# Minibinder variants against a halobacterial SRPBCC protein

The binder covers a largely hydrophobic surface on an SRPBCC family protein from Halobacteria. One target helix presents aliphatic side chains and a tryptophan, flanked by arginine and lysine, and a strand and nearby loops extend the patch. The binder is an 82-residue miniprotein that meets this surface with two helices and an N-terminal loop.

Target sequence: MCEVSVSRFVPATPEEVERLLTPARLIDAEGSFAVRETTERDGQTVVTAGRAGLELTFVFESGECRLSYEQVRGPLAQLSTTLSYESDDEGTTLTLESTVATGGPGIVDRVAAWKRKGELQRAIASLTRDL

Starting binder sequence: SAEDKEEKDLNEAELEEMVRQAKEQLEEAKRRLKESRAAKAKVGGGKRGAELQAAILFYHLLVLELAEFIRVREARLARMRA

Computed backbone of the complex, before any changes:
């Protein structure tokens, strides 16, 4: 199991940041899988995404200045992600954090974490492009 | 544990061991990819064909990821040895 994190400061208010953040947009910003469907189930947003023959399902939770998901269907034994944002005197700092486990040898977890960090770097750049 | 150590802090011997383990997993992924392709060729389409196509995609991506991971770390080892 490996943890990865990226952060970025933007000269925008937390409210401006919040307006741009949706479950589907976060998954799309990661750039690895195309969003296929967004539904509501038991008060939680569920996003289905895919790439060719692979299909993934993510269950989202929201909190104050926080958006989280868990992969409940997909190739990883564990994928958990939290996007948080916090007022910083001159703007807002966004943080994306993930926990990754493949269920395989530790070296495969490290390779997955390395790939995951690249995905988070792309996501945070995409989410903040116009701020 | 040494396995939880940040990669930037690995000494030469630890990085060499990481590369060795990644190469072992790369060869395993290549074997599984070859097996999946051979099975797909015999079955063609249908539900079983689709399952095998998903496995092919999975192992193909894993091979590429392992190969790139190894290349980056071998370059770092070469710099440490210079």
């Amino acid at each position: 199991m490996c943890e990865v994190s990226v952060s970025r400061f933007v000269p925008a208010t937390p409210e401006e940041v919040e307006r741009l953040l949706t479950p589907a947009r976060l998954i799309d910003a990661e750039g690895s899988f195309a969003v296929r469907e967004t539904t509501e189930r038991d008060g939680q947003t569920v996003v289905t995404a895919g790439r060719a023959g692979l299909e993934l399902t993510f269950v989202f939770e929201s909190g104050e200045c926080r958006l989280s998901y868990e992969q409940v269907r997909g190739p990883l034994a564990q994928l958990s992600t939290t996007l948080s944002y916090e007022s910083d005197d001159e703007g807002t700092t966004l943080t994306l954090e993930s926990t990754v486990a493949t269920g395989g040898p530790g070296i495969v977890d490290r390779v997955a974490a390395w790939k995951r960090k690249g995905e988070l770097q792309r996501a945070i750049a995409s989410l903040t492009r116009d701020l | 544990s040494a396995e939880d150590k940040e990669e930037k802090d690995l000494n030469e011997a630890e990085l060499e061991e990481m590369v060795r383990q990644a190469k072992e997993q790369l060869e395993e992924a290549k074997r599984r990819l070859k097996e999946s392709r051979a099975a797909k060729a015999k079955v063609g389409g249908g539900k079983r064909g689709a399952e095998l196509q998903a496995a092919i995609l999975f192992y193909h991506l894993l091979v590429l990821e392992l190969a790139e991971f190894i290349r980056v770390r071998e370059a770092r080892l070469a710099r440490m040895r210079a």

Every structure here is modeled, and every verdict on binding is a prediction drawn from the modeled interface, not a measurement. Substitutions are always in the binder, and each design is compared with its parent, the best design up to that point.

## 1. A22→K and F69→V

Combining A22→K in helix 1 with F69→V in helix 2 is expected to reduce affinity. In the parent, A22 only grazes target I107, while F69 rests against target I107, V111 and W114. The variant cannot be placed reliably, so its contacts are unknown. Valine probably covers less of this hydrophobic patch, and lysine may crowd it with a charge, but either could be responsible.

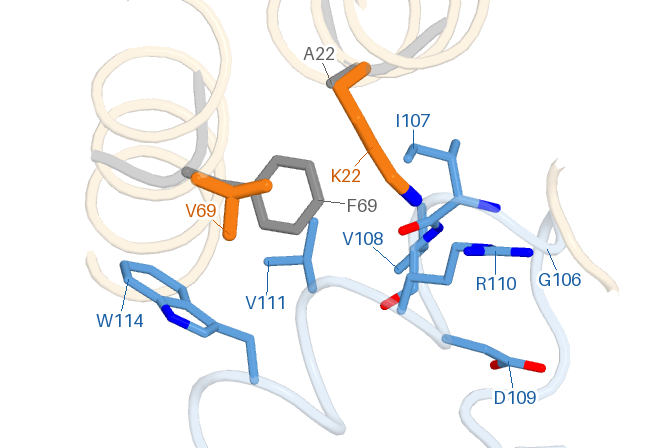
F69→V and A22→K laid onto the parent's pose near target I107, V111 and W114, with old side chains gray, new ones orange and target residues blue. Each close-up shows one of several predicted models, with close polar atoms joined by dashes; some don't hold up in repeat predictions, and the text doesn't count them.

## 2. A22→V and Q25→Y

The helix 1 pair A22→V and Q25→Y scores below the parent. A22 originally sits at the edge of target I107, and Q25 lies against target V108. Both replacements add bulk where room may be limited, although the model offers no dependable arrangement to confirm this.

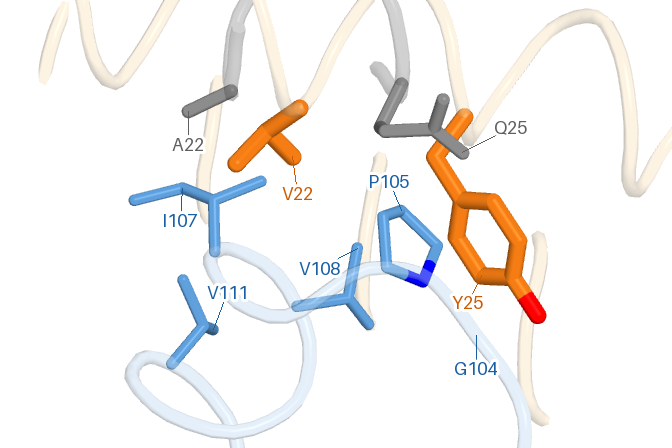
Q25→Y and A22→V beside target P105, I107, V108 and V111.

## 3. M18→Y and E68→V

With M18→Y in helix 1 and E68→V in helix 2, the design comes out behind in the prediction. The parent's M18 leans on target R110 and its E68 on target W114; the new contacts are unresolved. Long, flexible side chains may follow these large neighbors better than a rigid ring or a short branch does.

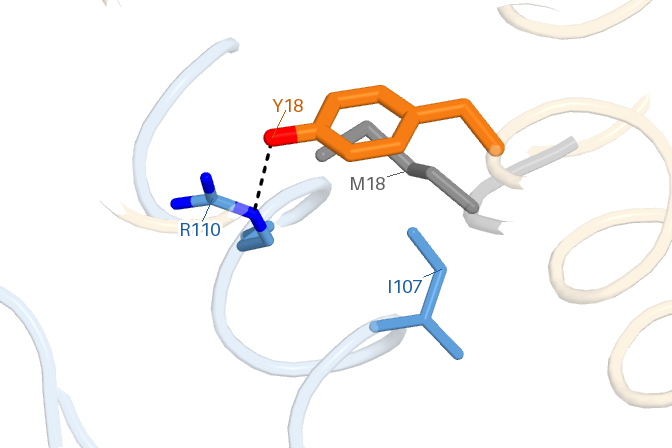
M18→Y next to target I107 and R110.

## 4. Q25→M and L66→R

Q25→M and L66→R together bring a large predicted loss. In the parent, Q25 meets target V108, and L66 in helix 2 meets target V111. The variant has no trustworthy placement. Burying arginine against valine is a plausible cost, but methionine's share cannot be separated out.

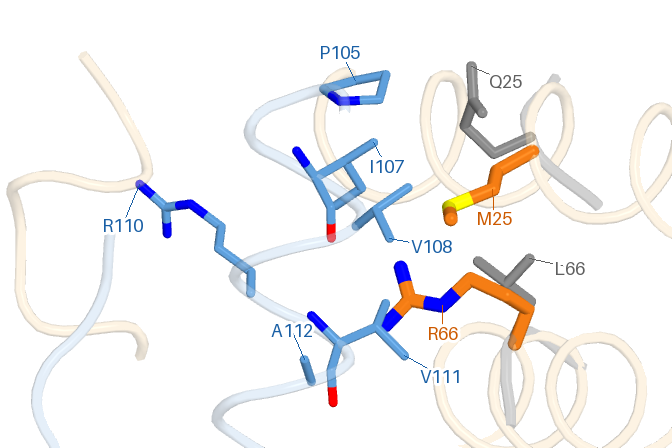
Q25→M and L66→R laid onto the parent's pose near target I107, V108 and V111.

## 5. D4→G and F69→W

The design carrying D4→G and F69→W scores far below the parent. D4, in the N-terminal loop, only brushes target R110, whereas F69 spans target I107, V111 and W114. Where the variant sits is uncertain. Tryptophan may be too large for the phenylalanine's space, and glycine may also loosen the loop.

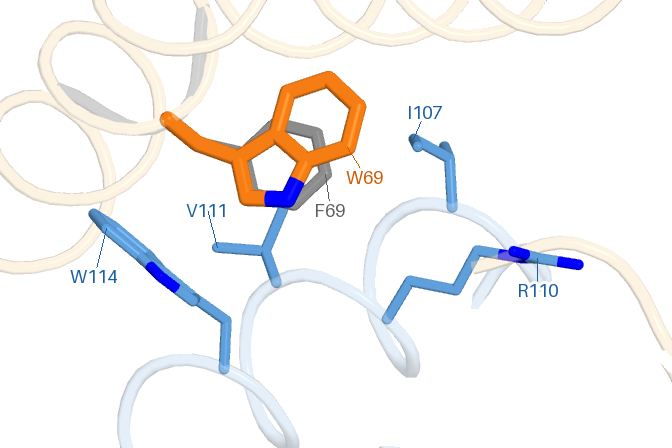
F69→W laid onto the parent's pose among target I107, R110, V111 and W114.

## 6. Q21→F and Q25→I

Introducing Q21→F and Q25→I is expected to reduce affinity sharply. These helix 1 glutamines lie against target I107 and V108, respectively, and after their replacement no convincing complex emerges. Added hydrophobicity is apparently not enough here, perhaps because a ring or a β-branched side chain fits less readily than glutamine.

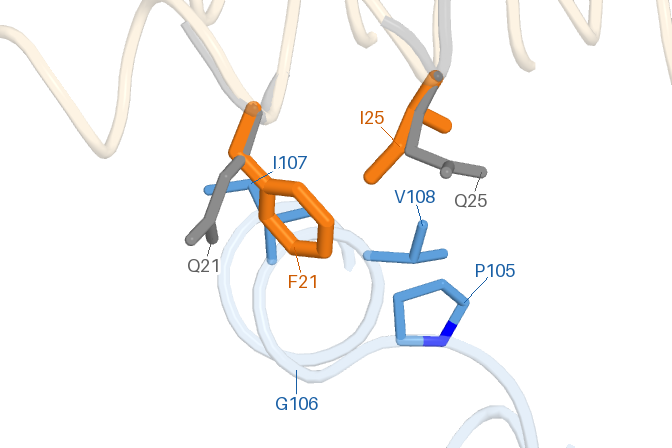
Q25→I and Q21→F laid onto the parent's pose near target P105, I107 and V108.

## 7. L66→Y

On its own, L66→Y is computed to be strongly unfavorable. Leucine sits against target V111, while the tyrosine variant has no well-defined binding geometry. Together with design 4, this suggests a snug nonpolar site that resists longer, polar-tipped side chains. The starting sequence is still the parent.

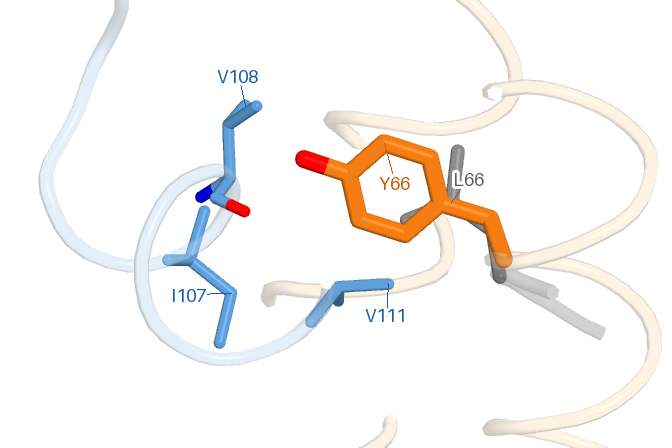
L66→Y beside target I107, V108 and V111.

## 8. E65→L

E65→L in helix 2 gives a large predicted gain, and this design becomes the parent. Glutamate forms a salt bridge with target K115; leucine gives that up but stays against K115 and also reaches target A112. The binder shifts, bringing Q25 onto target I107 and L61 onto target L54 and P75, while F58 eases away from target P75 and F69 from target I107.

Covering alanine and the hydrocarbon stem of lysine appears to be worth more than the charge pair, although the repositioning may contribute too.

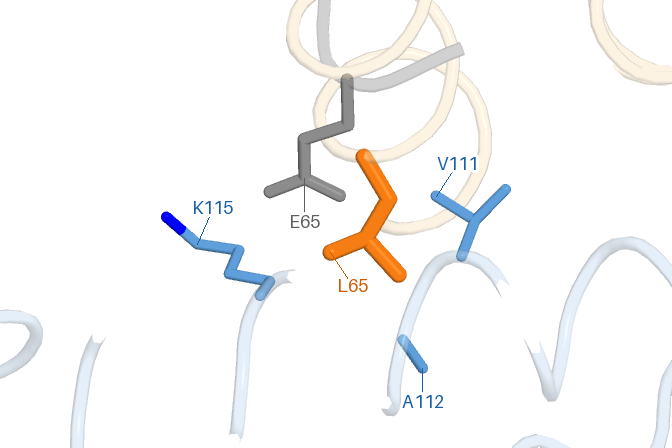
E65→L near target V111, A112 and K115.

## 9. Q25→G

Q25→G falls far behind in the prediction. In the parent, Q25 stretches across target P105, I107 and V108, and without its side chain the binder cannot be positioned with confidence. Lost packing and glycine's tendency to weaken helices are both plausible causes.

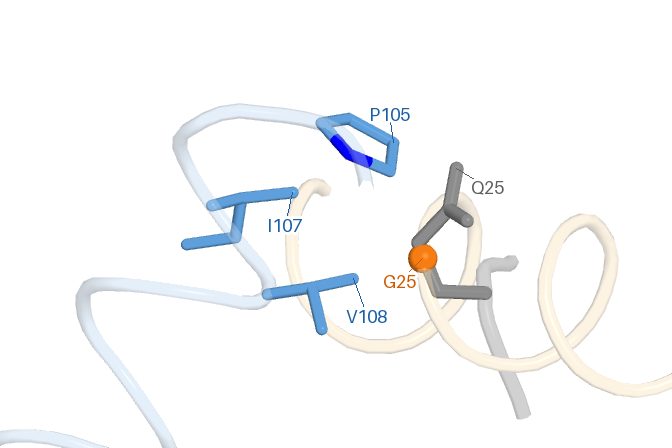
Q25→G opposite target P105, I107 and V108.

## 10. F58→H

F58→H in helix 2 is expected to enhance affinity and is carried forward. Phenylalanine only skims target P75 and the target loop from T102 to G104. Histidine hydrogen-bonds to the backbone of target T102 and settles against G103. A smaller, polar ring likely suits this exposed backbone better.

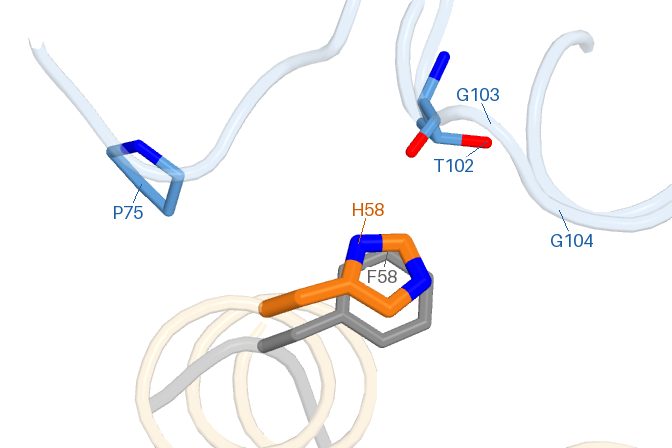
F58→H beside target P75, T102, G103 and G104.

## 11. L57→D and R73→N

The helix 2 pair L57→D and R73→N scores above the parent, and both are kept. L57 is only loosely in touch with target G53, L54 and P75, whereas D57 sits against L54. Position 73 stays at the fringe of target W114. Elsewhere, M18 gains target V111 and E68 gains target K115, while Q25 loses target P105 and L66 loses target V108. These mixed changes do not clearly explain the result, and neither substitution can be credited alone.

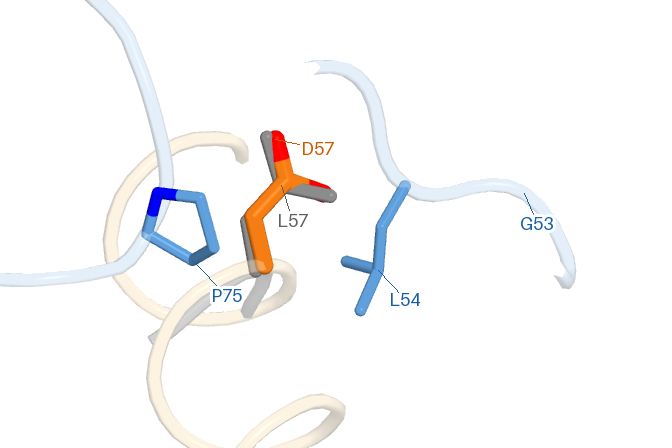
L57→D near target G53, L54 and P75.

## 12. H60→L and L61→F

H60→L with L61→F leaves predicted affinity about level, so the parent stands. Both positions are in helix 2 and keep their partners: target L54 for position 60, and target L54, P75 and L76 for position 61. Meanwhile, H58 loses its hydrogen bond to target T102 and its contact with G103, which may offset any benefit of the larger ring.

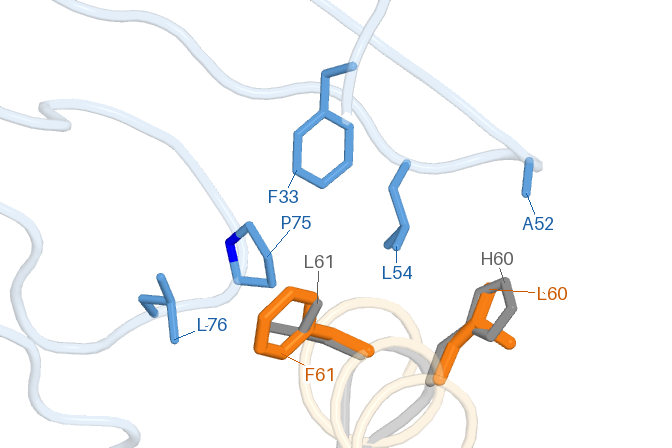
L61→F and H60→L among target F33, A52, L54, P75 and L76.

## 13. E7→V and L61→F

Pairing E7→V with L61→F comes out ahead in the prediction and sets a new parent. In the N-terminal loop, E7 has no lasting target contact, but V7 lies against target W114. Binder A2 and K5 gain backbone hydrogen bonds to target R110, and binder E6 forms a salt bridge with target K117. F61 keeps leucine's partners, and H58 again lets go of target T102 and G103.

Comparison with design 12 suggests that valine helps anchor the loop on the tryptophan. That remains an inference, since the two designs also differ at position 60.

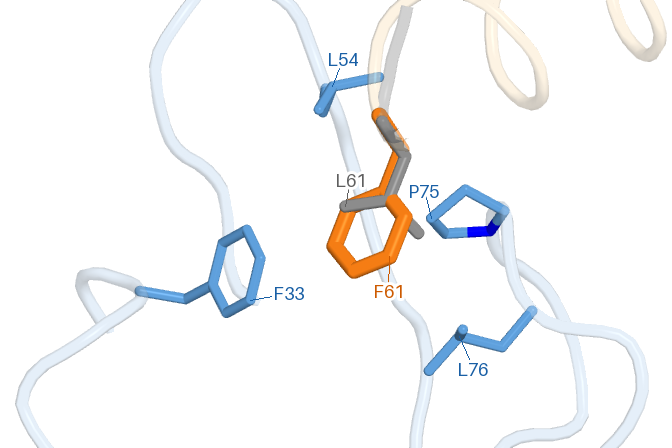
L61→F beside target F33, L54, P75 and L76.

## 14. A13→E

A13→E in helix 1 is computed to be roughly neutral and is not retained. Neither side chain makes a persistent contact with the target, which probably explains why the added charge matters so little.

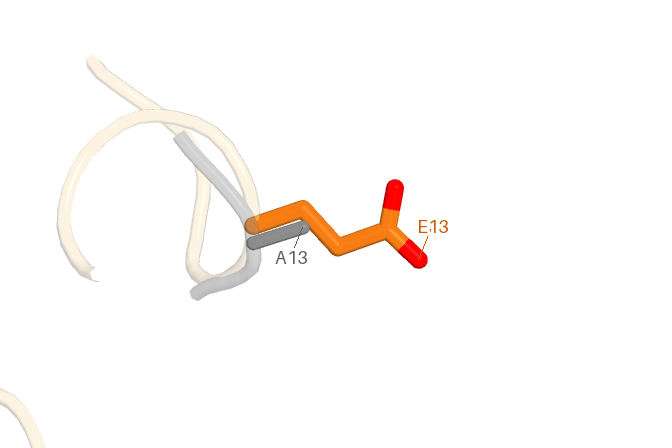
A13→E, with no target residue close enough to be drawn.

## 15. V72→F

V72→F in helix 2 scores about even with the parent, so valine stays. Both side chains rest against target W114. The aromatic ring finds no new partner, suggesting that valine already supplies the useful contact.

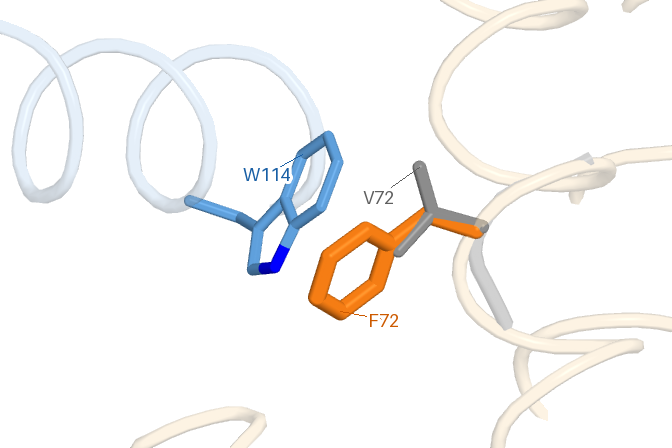
V72→F next to target W114.

## 16. H60→Y and N73→Q

H60→Y with N73→Q is expected to leave affinity essentially unchanged, and neither is adopted. Y60 keeps histidine's contact with target L54 and adds a hydrogen bond to the backbone of target A52, while Q25 regains target P105. Q73, like asparagine, only grazes target W114. The added contacts bring no evident benefit, possibly because the hydrogen bond merely replaces one to water.

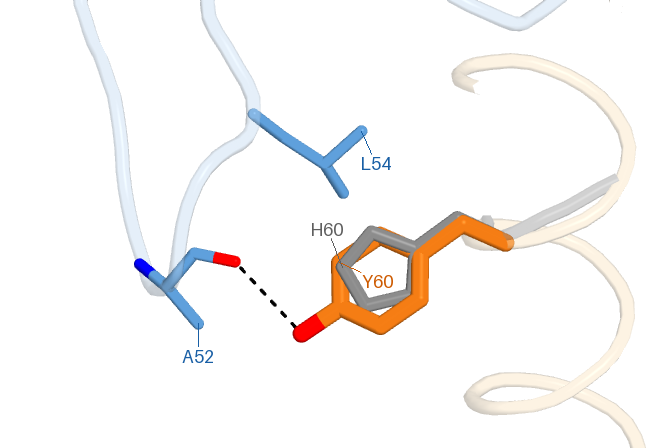
H60→Y near target A52 and L54.

## The highest-ranked design

Design 13 ranks best overall and scores far above the start, with a confidently modeled interface. It carries E7→V, L57→D, F58→H, L61→F, E65→L and R73→N.

Final binder sequence: SAEDKEVKDLNEAELEEMVRQAKEQLEEAKRRLKESRAAKAKVGGGKRGAELQAAIDHYHFLVLLLAEFIRVNEARLARMRA

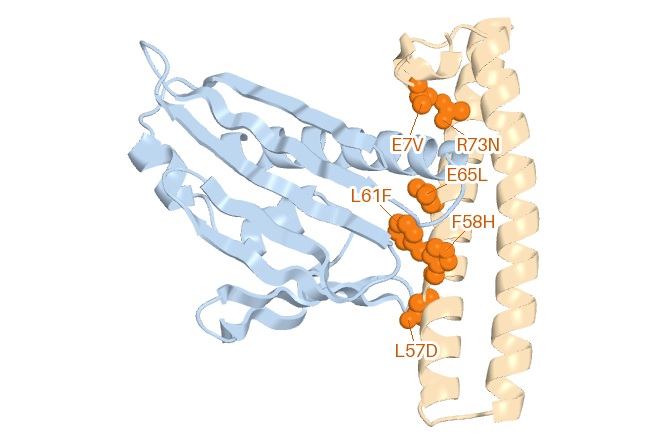
The whole final complex, with the target pale blue, the binder pale orange and side chains that differ from the start as orange spheres.

## What this target wants from a binder

The predictions favor a closely fitted nonpolar face along the target helix. Binder L65 covers target V111, A112 and K115, and is clearly preferred to glutamate. L66 and F69 meet target V111, and F69 and V72 meet target W114. Flexible side chains border this core: M18, Q21 and Q25 gather around target I107, and E68 forms a salt bridge with target K115.

Toward the target's strand and loops, the predictions prefer histidine to phenylalanine at position 58, where in the final model it hydrogen-bonds to the backbone of target P75. D57, H60 and F61 surround target L54, although leucine reaches the same partners at position 61. At the N-terminus, the favored design lays V7 on target W114, with polar loop contacts to target R110 and K117.

The clearest things to avoid are glycine at position 25 and tyrosine at 66, each a large predicted loss alone. Every paired substitution involving position 18, 21, 22, 25, 66, 68 or 69 also scores below its parent, though individual blame is uncertain. Extra bulk at 72, a charge at 13 and the design with an added hydrogen bond from 60 offer no predicted gain.